# Mutating a nanobody against a tRNA-intron lyase

The target is a tRNA-intron lyase from Tubulinosematidae, possibly just one domain of it.

Target sequence: MDDELIKYKLNRVREYFEKRLFIVKDGLKYGCDFILYTDDPSKVHSKYAVLVDRGQNLLNIMAVQRVINTVRKVLIFVYFFNEEIIITKIERFNL

Starting nanobody: DVQLQASGGGSVQAGGSLRLSCVASQNIFIKSPMGWYRQVPGSQRERVALIFEFLPSAAGSVEGRFTISRDNAKNSIYLQMNNLKPEDSAVYYCRAIRNNDYWGQGTQVTVSS

Backbone model:
């Protein structure tokens, strides 16, 4: 996926959450695209981490999920279907 | 137009619990944020809890004590308030955000020590 397409998708996803009253910050230190605060970051800890689909393989997504779960955040995976944003929760897989 | 009807307020001693309900007059679009705010006289309304799809949140001051939930079949959201403190006393308003910003009439919560 080229850099311009990824930048476009990231901007769309940032706007999606901002319109829904989230404060969106960079998530790079957690291996994800964004972290979401539900109020002023000085008042709350971030609760959600966002990873936007770019064709990652399952093992890479699972590795991010393990990091995010260790810091007690919920991982949200975001993809596009027919130009619509679809969000889903990535939960720990247990055998 | 969406009308919101909040209920469940009342008086309770510190440490007690209350559950607030907010019923919408029309089917609330699931992709719209809904939540609870509270206001004491002389202050601005403050956000208490918000829910968007499967993403609930609560303000830091009530985290761990208040839980927001949604029942789409009943066009309702709820605020379960546990371990209430006197500083939780306020008028609680429900809010829905779609094309416009909709507010309920509020319900009084009074917590005595």
């Amino acid at each position: 996926m080229d850099d311009e397409l990824i930048k476009y998708k990231l901007n769309r996803v940032r706007e999606y959450f901002e319109k829904r009253l989230f404060i969106v910050k960079d998530g790079l230190k957690y291996g994800c695209d964004f972290i979401l605060y539900t109020d002023d970051p000085s008042k709350v800890h971030s609760k959600y981490a966002v990873l936007v689909d770019r064709g990652q393989n399952l093992l890479n997504i699972m590795a991010v999920q393990r990091v995010i779960n260790t810091v007690r955040k919920v991982l949200i995976f975001v993809y596009f279907f027919n130009e619509e944003i679809i969000i889903t929760k990535i939960e720990r897989f247990n055998l | 137009d969406v009308q919101l009807q909040a209920s469940g307020g009342g008086s309770v001693q510190a440490g007690g619990s209350l559950r607030l309900s907010c019923v919408a007059s029309q089917n609330i679009f699931i992709k719209s944020p809904m939540g609870w705010y509270r206001q004491v006289p002389g202050s601005q309304r403050e956000r208490v809890a918000l829910i968007f799809e499967f993403l609930p949140s609560a303000a830091g001051s009530v985290e761990g004590r208040f839980t927001i939930s949604r029942d789409n079949a009943k066009n309702s959201i709820y605020l379960q308030m546990n371990n209430l403190k006197p500083e939780d006393s306020a008028v609680y308003y429900c809010r829905a955000i779609r094309n416009n910003d909709y507010w309920g009439q509020g319900t009084q919560v009074t917590v005595s020590s």

The target site spans helical residues (Y16, F17, K19, R20), strands (L36, K47, Y48, I76, I87, T88, K89) and loops (L21, F22, T38, D39, K43, V44). Numbering is sequential along each chain, without an antibody scheme. Every structure and outcome here is a model's prediction, not an experimental finding.

All mutations are in the binder. Each mutant is built on, and compared with, the incumbent, the best design so far. At first that is the starting nanobody, which cannot be placed reliably on the target.

## F52→L + A59→V

Does F52→L + A59→V make the nanobody a weaker binder? Yes, weaker by prediction. CDR2 trades an aromatic ring for an aliphatic chain and gains bulk at 59. Neither design docks convincingly, so contacts cannot explain the loss.

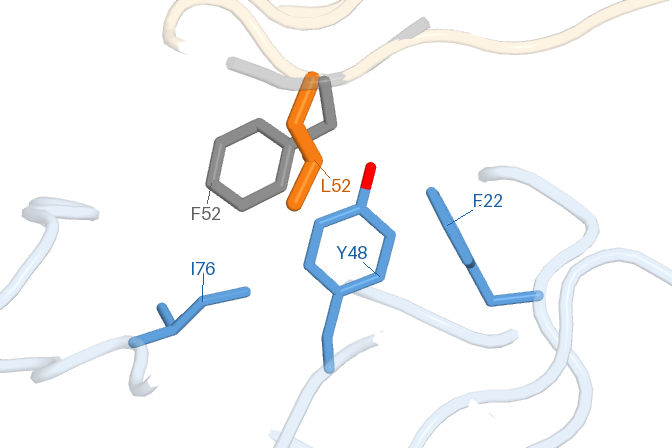
F52→L near target F22, Y48 and I76, with the old binder laid onto the new pose (old side chain gray, new orange, target blue). These views use one predicted model apiece and draw its polar contacts as dashes; the text goes by what most predictions agree on, which may be fewer bonds.

## F52→T + P56→I

Can I order F52→T + P56→I without worrying about losing binding? No, predicted binding drops. CDR2 gives up both an aromatic ring and proline's backbone constraint, and its placement stays uncertain.

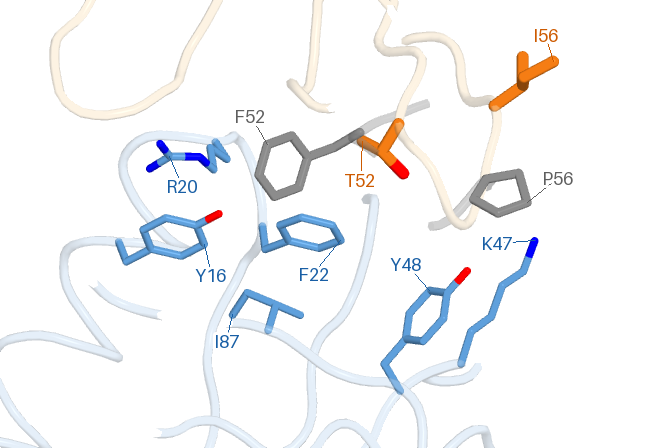
F52→T + P56→I with target Y16, R20, F22, K47, Y48 and I87.

## E53→G + I97→R

Does E53→G + I97→R improve recognition of the target? No, modelled recognition worsens. Removing an acid from CDR2 and adding a base to CDR3 makes the binder more positive, but yields no dependable binding mode.

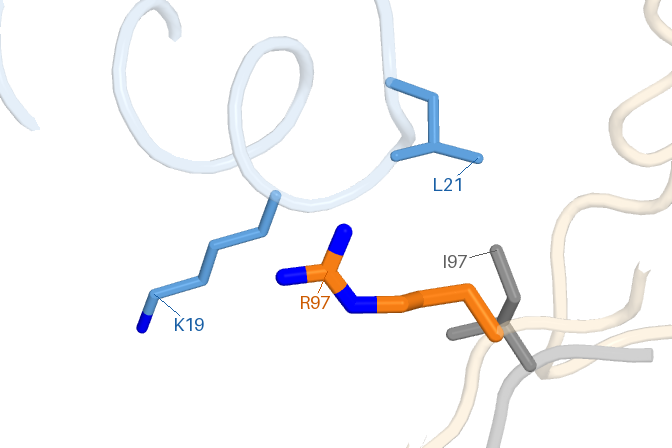
I97→R with target K19 and L21.

## F54→Y

Up, down or flat: binding after F54→Y? Down, in the prediction. The only addition is a hydroxyl on a CDR2 ring. It may be costly to bury, though the structure is too uncertain to tell.

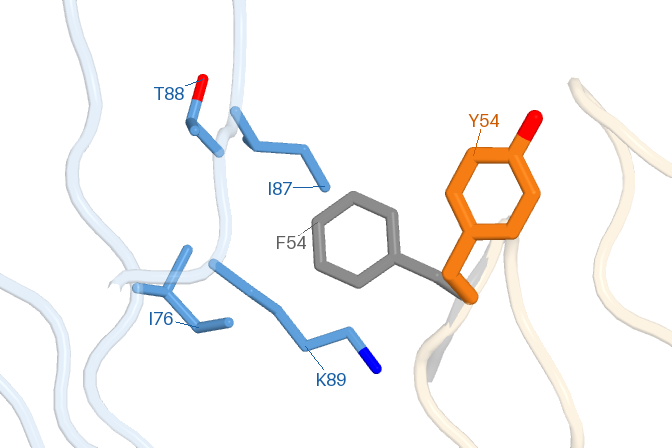
F54→Y with target I76, I87, T88 and K89.

## L50→S + P56→V

Would L50→S + P56→V help or hurt the interaction? Neither, really, as computed. This CDR2 mutant can be placed on the target: the V56 backbone hydrogen-bonds to target Y48, while S50 makes no lasting contact. That brings no clear advantage, so the starting design stays.

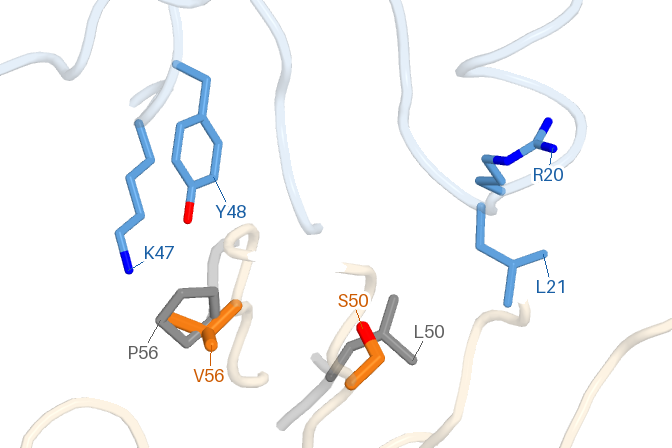
L50→S + P56→V with target R20, L21, K47 and Y48.

## L50→P + L55→D

Does L50→P + L55→D weaken the binder? Yes, it is predicted to. Proline restricts the backbone and aspartate brings charge, each replacing a hydrophobic leucine. Either could matter, but there is no trustworthy interface to inspect.

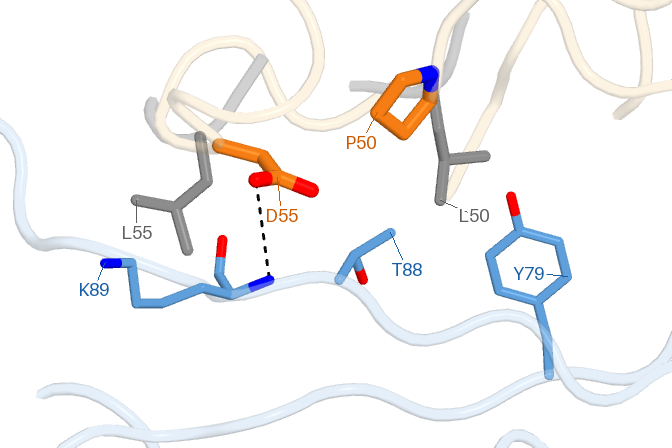
L50→P + L55→D near target Y79, T88 and K89, with the old binder laid onto the new pose.

## F52→W + F54→Y

Can I order F52→W + F54→Y without risking binding? No, binding is expected to fall. Both residues remain aromatic but grow, and docking stays unresolved. F54→Y already lost alone, so tryptophan's share is unknown.

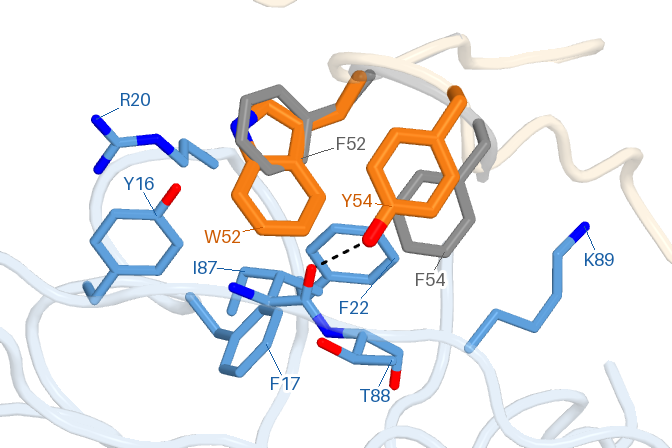
F52→W + F54→Y with target Y16, F17, R20, F22, I87, T88 and K89.

## L55→V + A59→V

Does L55→V + A59→V confer better recognition? No, predicted recognition declines. One hydrophobic side chain shortens and another grows, with no reliable contacts to show which matters. The starting design remains the incumbent.

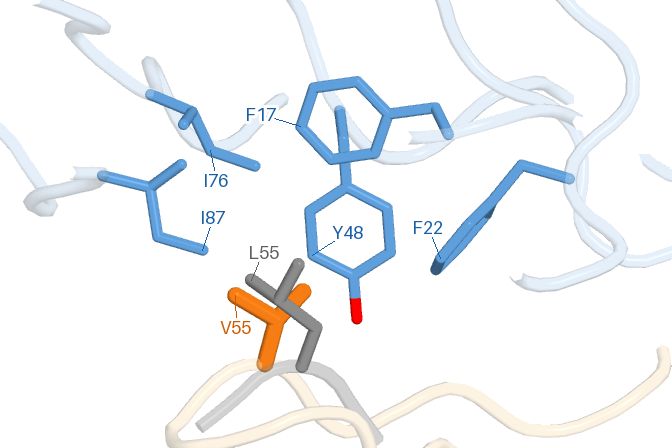
L55→V with target F17, F22, Y48, I76 and I87.

## P33→T + S57→G

Up, down or flat: binding after P33→T + S57→G? Sharply up, by prediction. The binder now adopts a well-defined position. In CDR1, T33 lies against target R20 and hydrogen-bonds to its backbone, something proline has no donor for. In CDR2, G57 only grazes target T38 and K47.

A new hydrogen bond and a more adaptable loop could both contribute; this pair does not separate them. Both mutations carry forward.

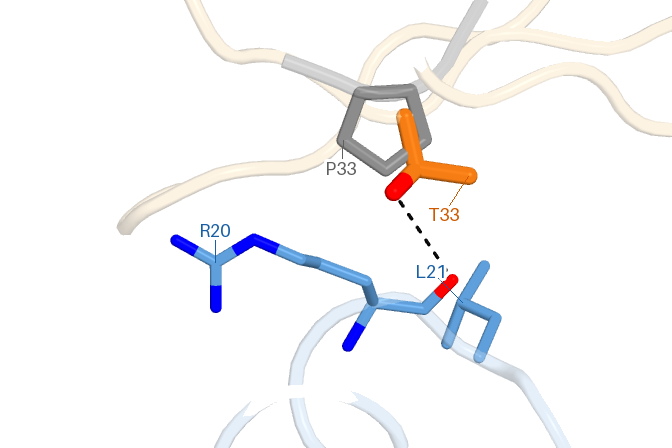
P33→T with target R20 and L21.

## F29→V + P56→S

Would F29→V + P56→S help or hurt? Help, the model says. Position 29 in CDR1 has no persistent target contact before or after. The P56 backbone already hydrogen-bonds to target Y48, and the S56 backbone bonds to both K47 and Y48. Elsewhere, binder L55 gains contact with target F17, while binder L50 loses T38.

Replacing proline frees a backbone NH and may let CDR2 fit the target strand better, but F29→V could contribute indirectly. Both join the incumbent.

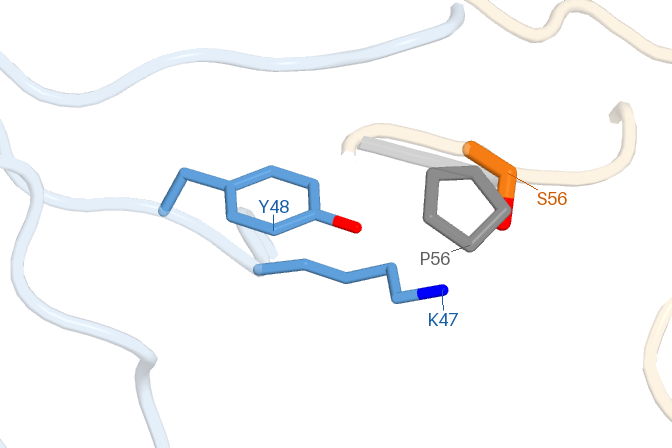
P56→S with target K47 and Y48.

## F54→W + S56→D

Does F54→W + S56→D make a weaker binder? Yes, far weaker in the prediction. In the incumbent, F54 rests against target I76, I87, T88 and K89 and bonds to Y48 through its backbone, as S56 does to K47 and Y48. The mutant no longer docks reliably.

Tryptophan may be too large for this largely nonpolar surface, consistent with the earlier loss from tyrosine. The new charge at 56 could also be responsible.

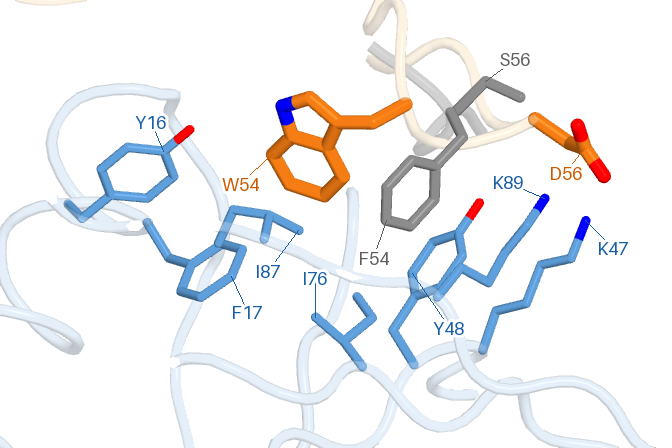
F54→W + S56→D with target Y16, F17, K47, Y48, I76, I87 and K89.

## F52→E + L55→Y

Can I order F52→E + L55→Y and count on keeping binding? No, a steep drop is predicted. Binder F52 nestles against target Y16, R20 and F22, and binder L55 against F17, F22, Y48 and I76. After mutation, the placement becomes uncertain.

Glutamate might seem a partner for target R20, but it cannot replace a ring among aromatic neighbors. Tyrosine may also crowd the space leucine fills.

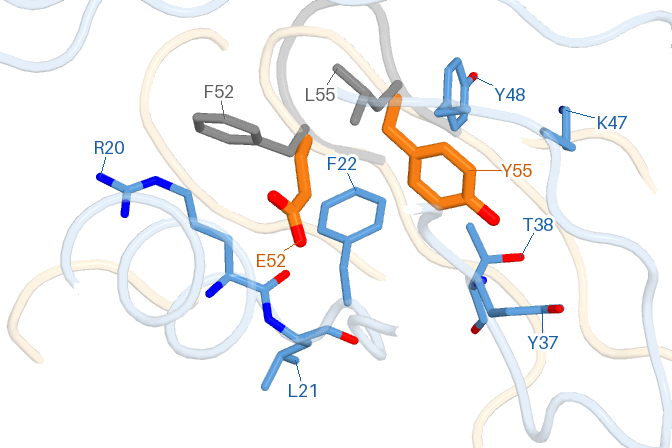
F52→E + L55→Y near target R20, L21, F22, Y37, T38, K47 and Y48, with the mutant laid onto the earlier design's pose.

## E53→K

Does E53→K improve recognition? No, computed recognition is about the same. Both versions of this CDR2 residue lean on target I87. That contact probably uses the carbon stem they share, leaving the charge unimportant. The incumbent keeps E53.

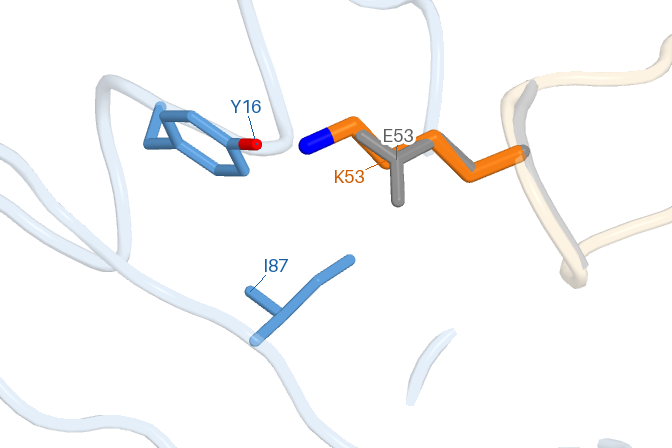
E53→K with target Y16 and I87.

## I97→V

Up, down or flat: binding after I97→V? Up, as modelled. The CDR3 residue keeps its contact with target L21 despite losing a carbon. Other contacts appear: binder L50 regains target T38, framework R47 meets target D39, and framework G60 forms a backbone-to-backbone hydrogen bond with target K43.

The smaller side chain may let the binder settle more closely. V97 is carried forward.

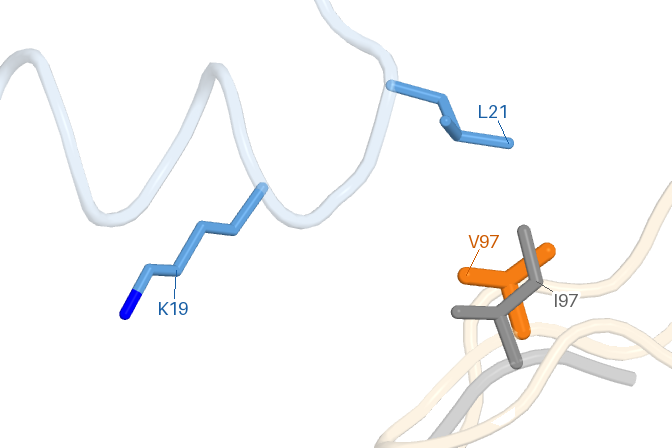
I97→V with target K19 and L21.

## L55→Q + A59→L

Would L55→Q + A59→L help or hurt? Hurt badly, according to the prediction. L55 sits against target F22, Y48 and I76, whereas Q55 merely brushes T38 and Y48. A59 lightly touches target K43 and V44, but L59 finds no stable contact.

The binder shifts. Its R47 gains a salt bridge to target D39 but loses hydrogen bonds to the L21 and T38 backbones. Binder F52 picks up target L21 and T38, while binder T33 loses L21. A polar amide probably suits leucine's hydrophobic niche poorly, although bulk at 59 could also drive the shift.

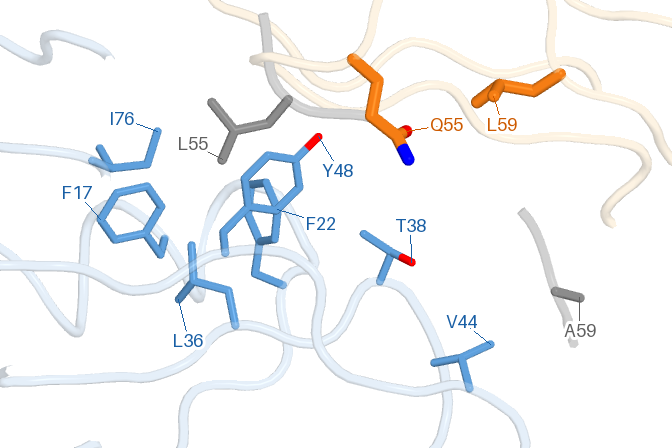
L55→Q + A59→L with target F17, F22, L36, T38, V44, Y48 and I76.

## G57→S

Does G57→S make the binder weaker? Yes, predicted binding weakens. Where glycine skims target T38 and K47, the restored serine presses against T38 and hydrogen-bonds to it. However, binder L50 loses contact with target F22.

Even a small side chain may disturb the neighboring fit. This reversal suggests that glycine contributed to the earlier gain from P33→T + S57→G.

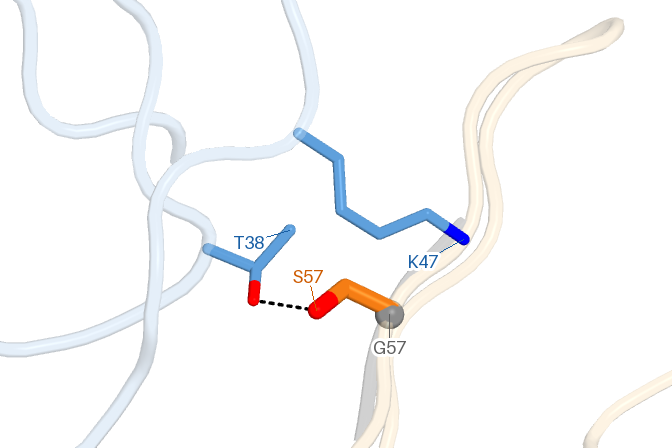
G57→S with target T38 and K47.

## L50→K

Can I order L50→K without fear of losing binding? No, expect a large drop. L50 contacts target L21, F22 and T38. Lysine keeps the T38 contact and hydrogen-bonds to the L21 and T38 backbones, but binder R47 loses its own bonds to those same residues. R47 gains a salt bridge to target D39, and binder G60 loses its bond to target K43.

Lysine appears to displace arginine from its partners while sacrificing hydrophobic contact. Serine at 50 was tolerated earlier, but alongside P56→V and before the incumbent had a defined interface.

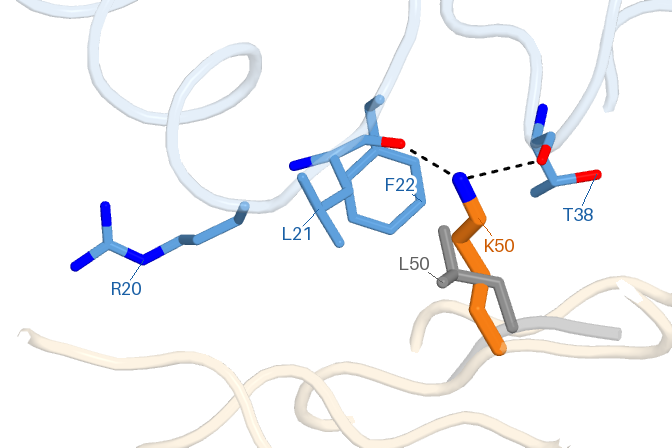
L50→K with target R20, L21, F22 and T38.

## What this target wants from a binder

The best design carries F29→V + P33→T + P56→S + S57→G + I97→V. It is predicted to bind far better than the start, with a confidently modelled interface.

Final sequence: DVQLQASGGGSVQAGGSLRLSCVASQNIVIKSTMGWYRQVPGSQRERVALIFEFLSGAAGSVEGRFTISRDNAKNSIYLQMNNLKPEDSAVYYCRAVRNNDYWGQGTQVTVSS

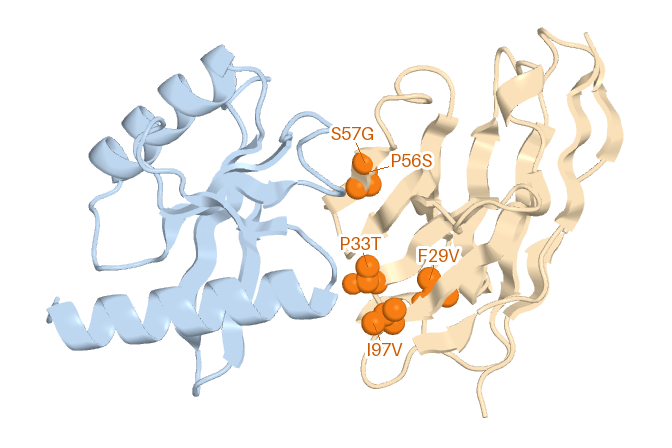
The final complex, with the target pale blue, the binder pale orange and side chains that differ from the start as orange spheres.

The predictions favor a hydrophobic CDR2 face. Binder L50 covers target L21, F22 and T38; F52 meets Y16, R20 and F22; F54 lies on I76, I87, T88 and K89; and L55 fits against F22, Y48 and I76. No mutant changing these residues improves, though only 50 and 54 are tested singly.

Around that face, they favor hydrogen bonds involving backbone: binder T33 to target R20, R47 to L21 and T38, S56 to K47 and Y48, and G60 to K43. They also prefer small residues in two places, glycine at binder 57 and valine at 97 beside target L21. Binder 53 accepts either charge.

The predictions argue against lysine at 50, a side chain at 57 and larger rings at 54 and, with less certainty, against polar replacements at 52 or 55. A new hydrogen bond or salt bridge is a poor trade here when it displaces the contacts around it.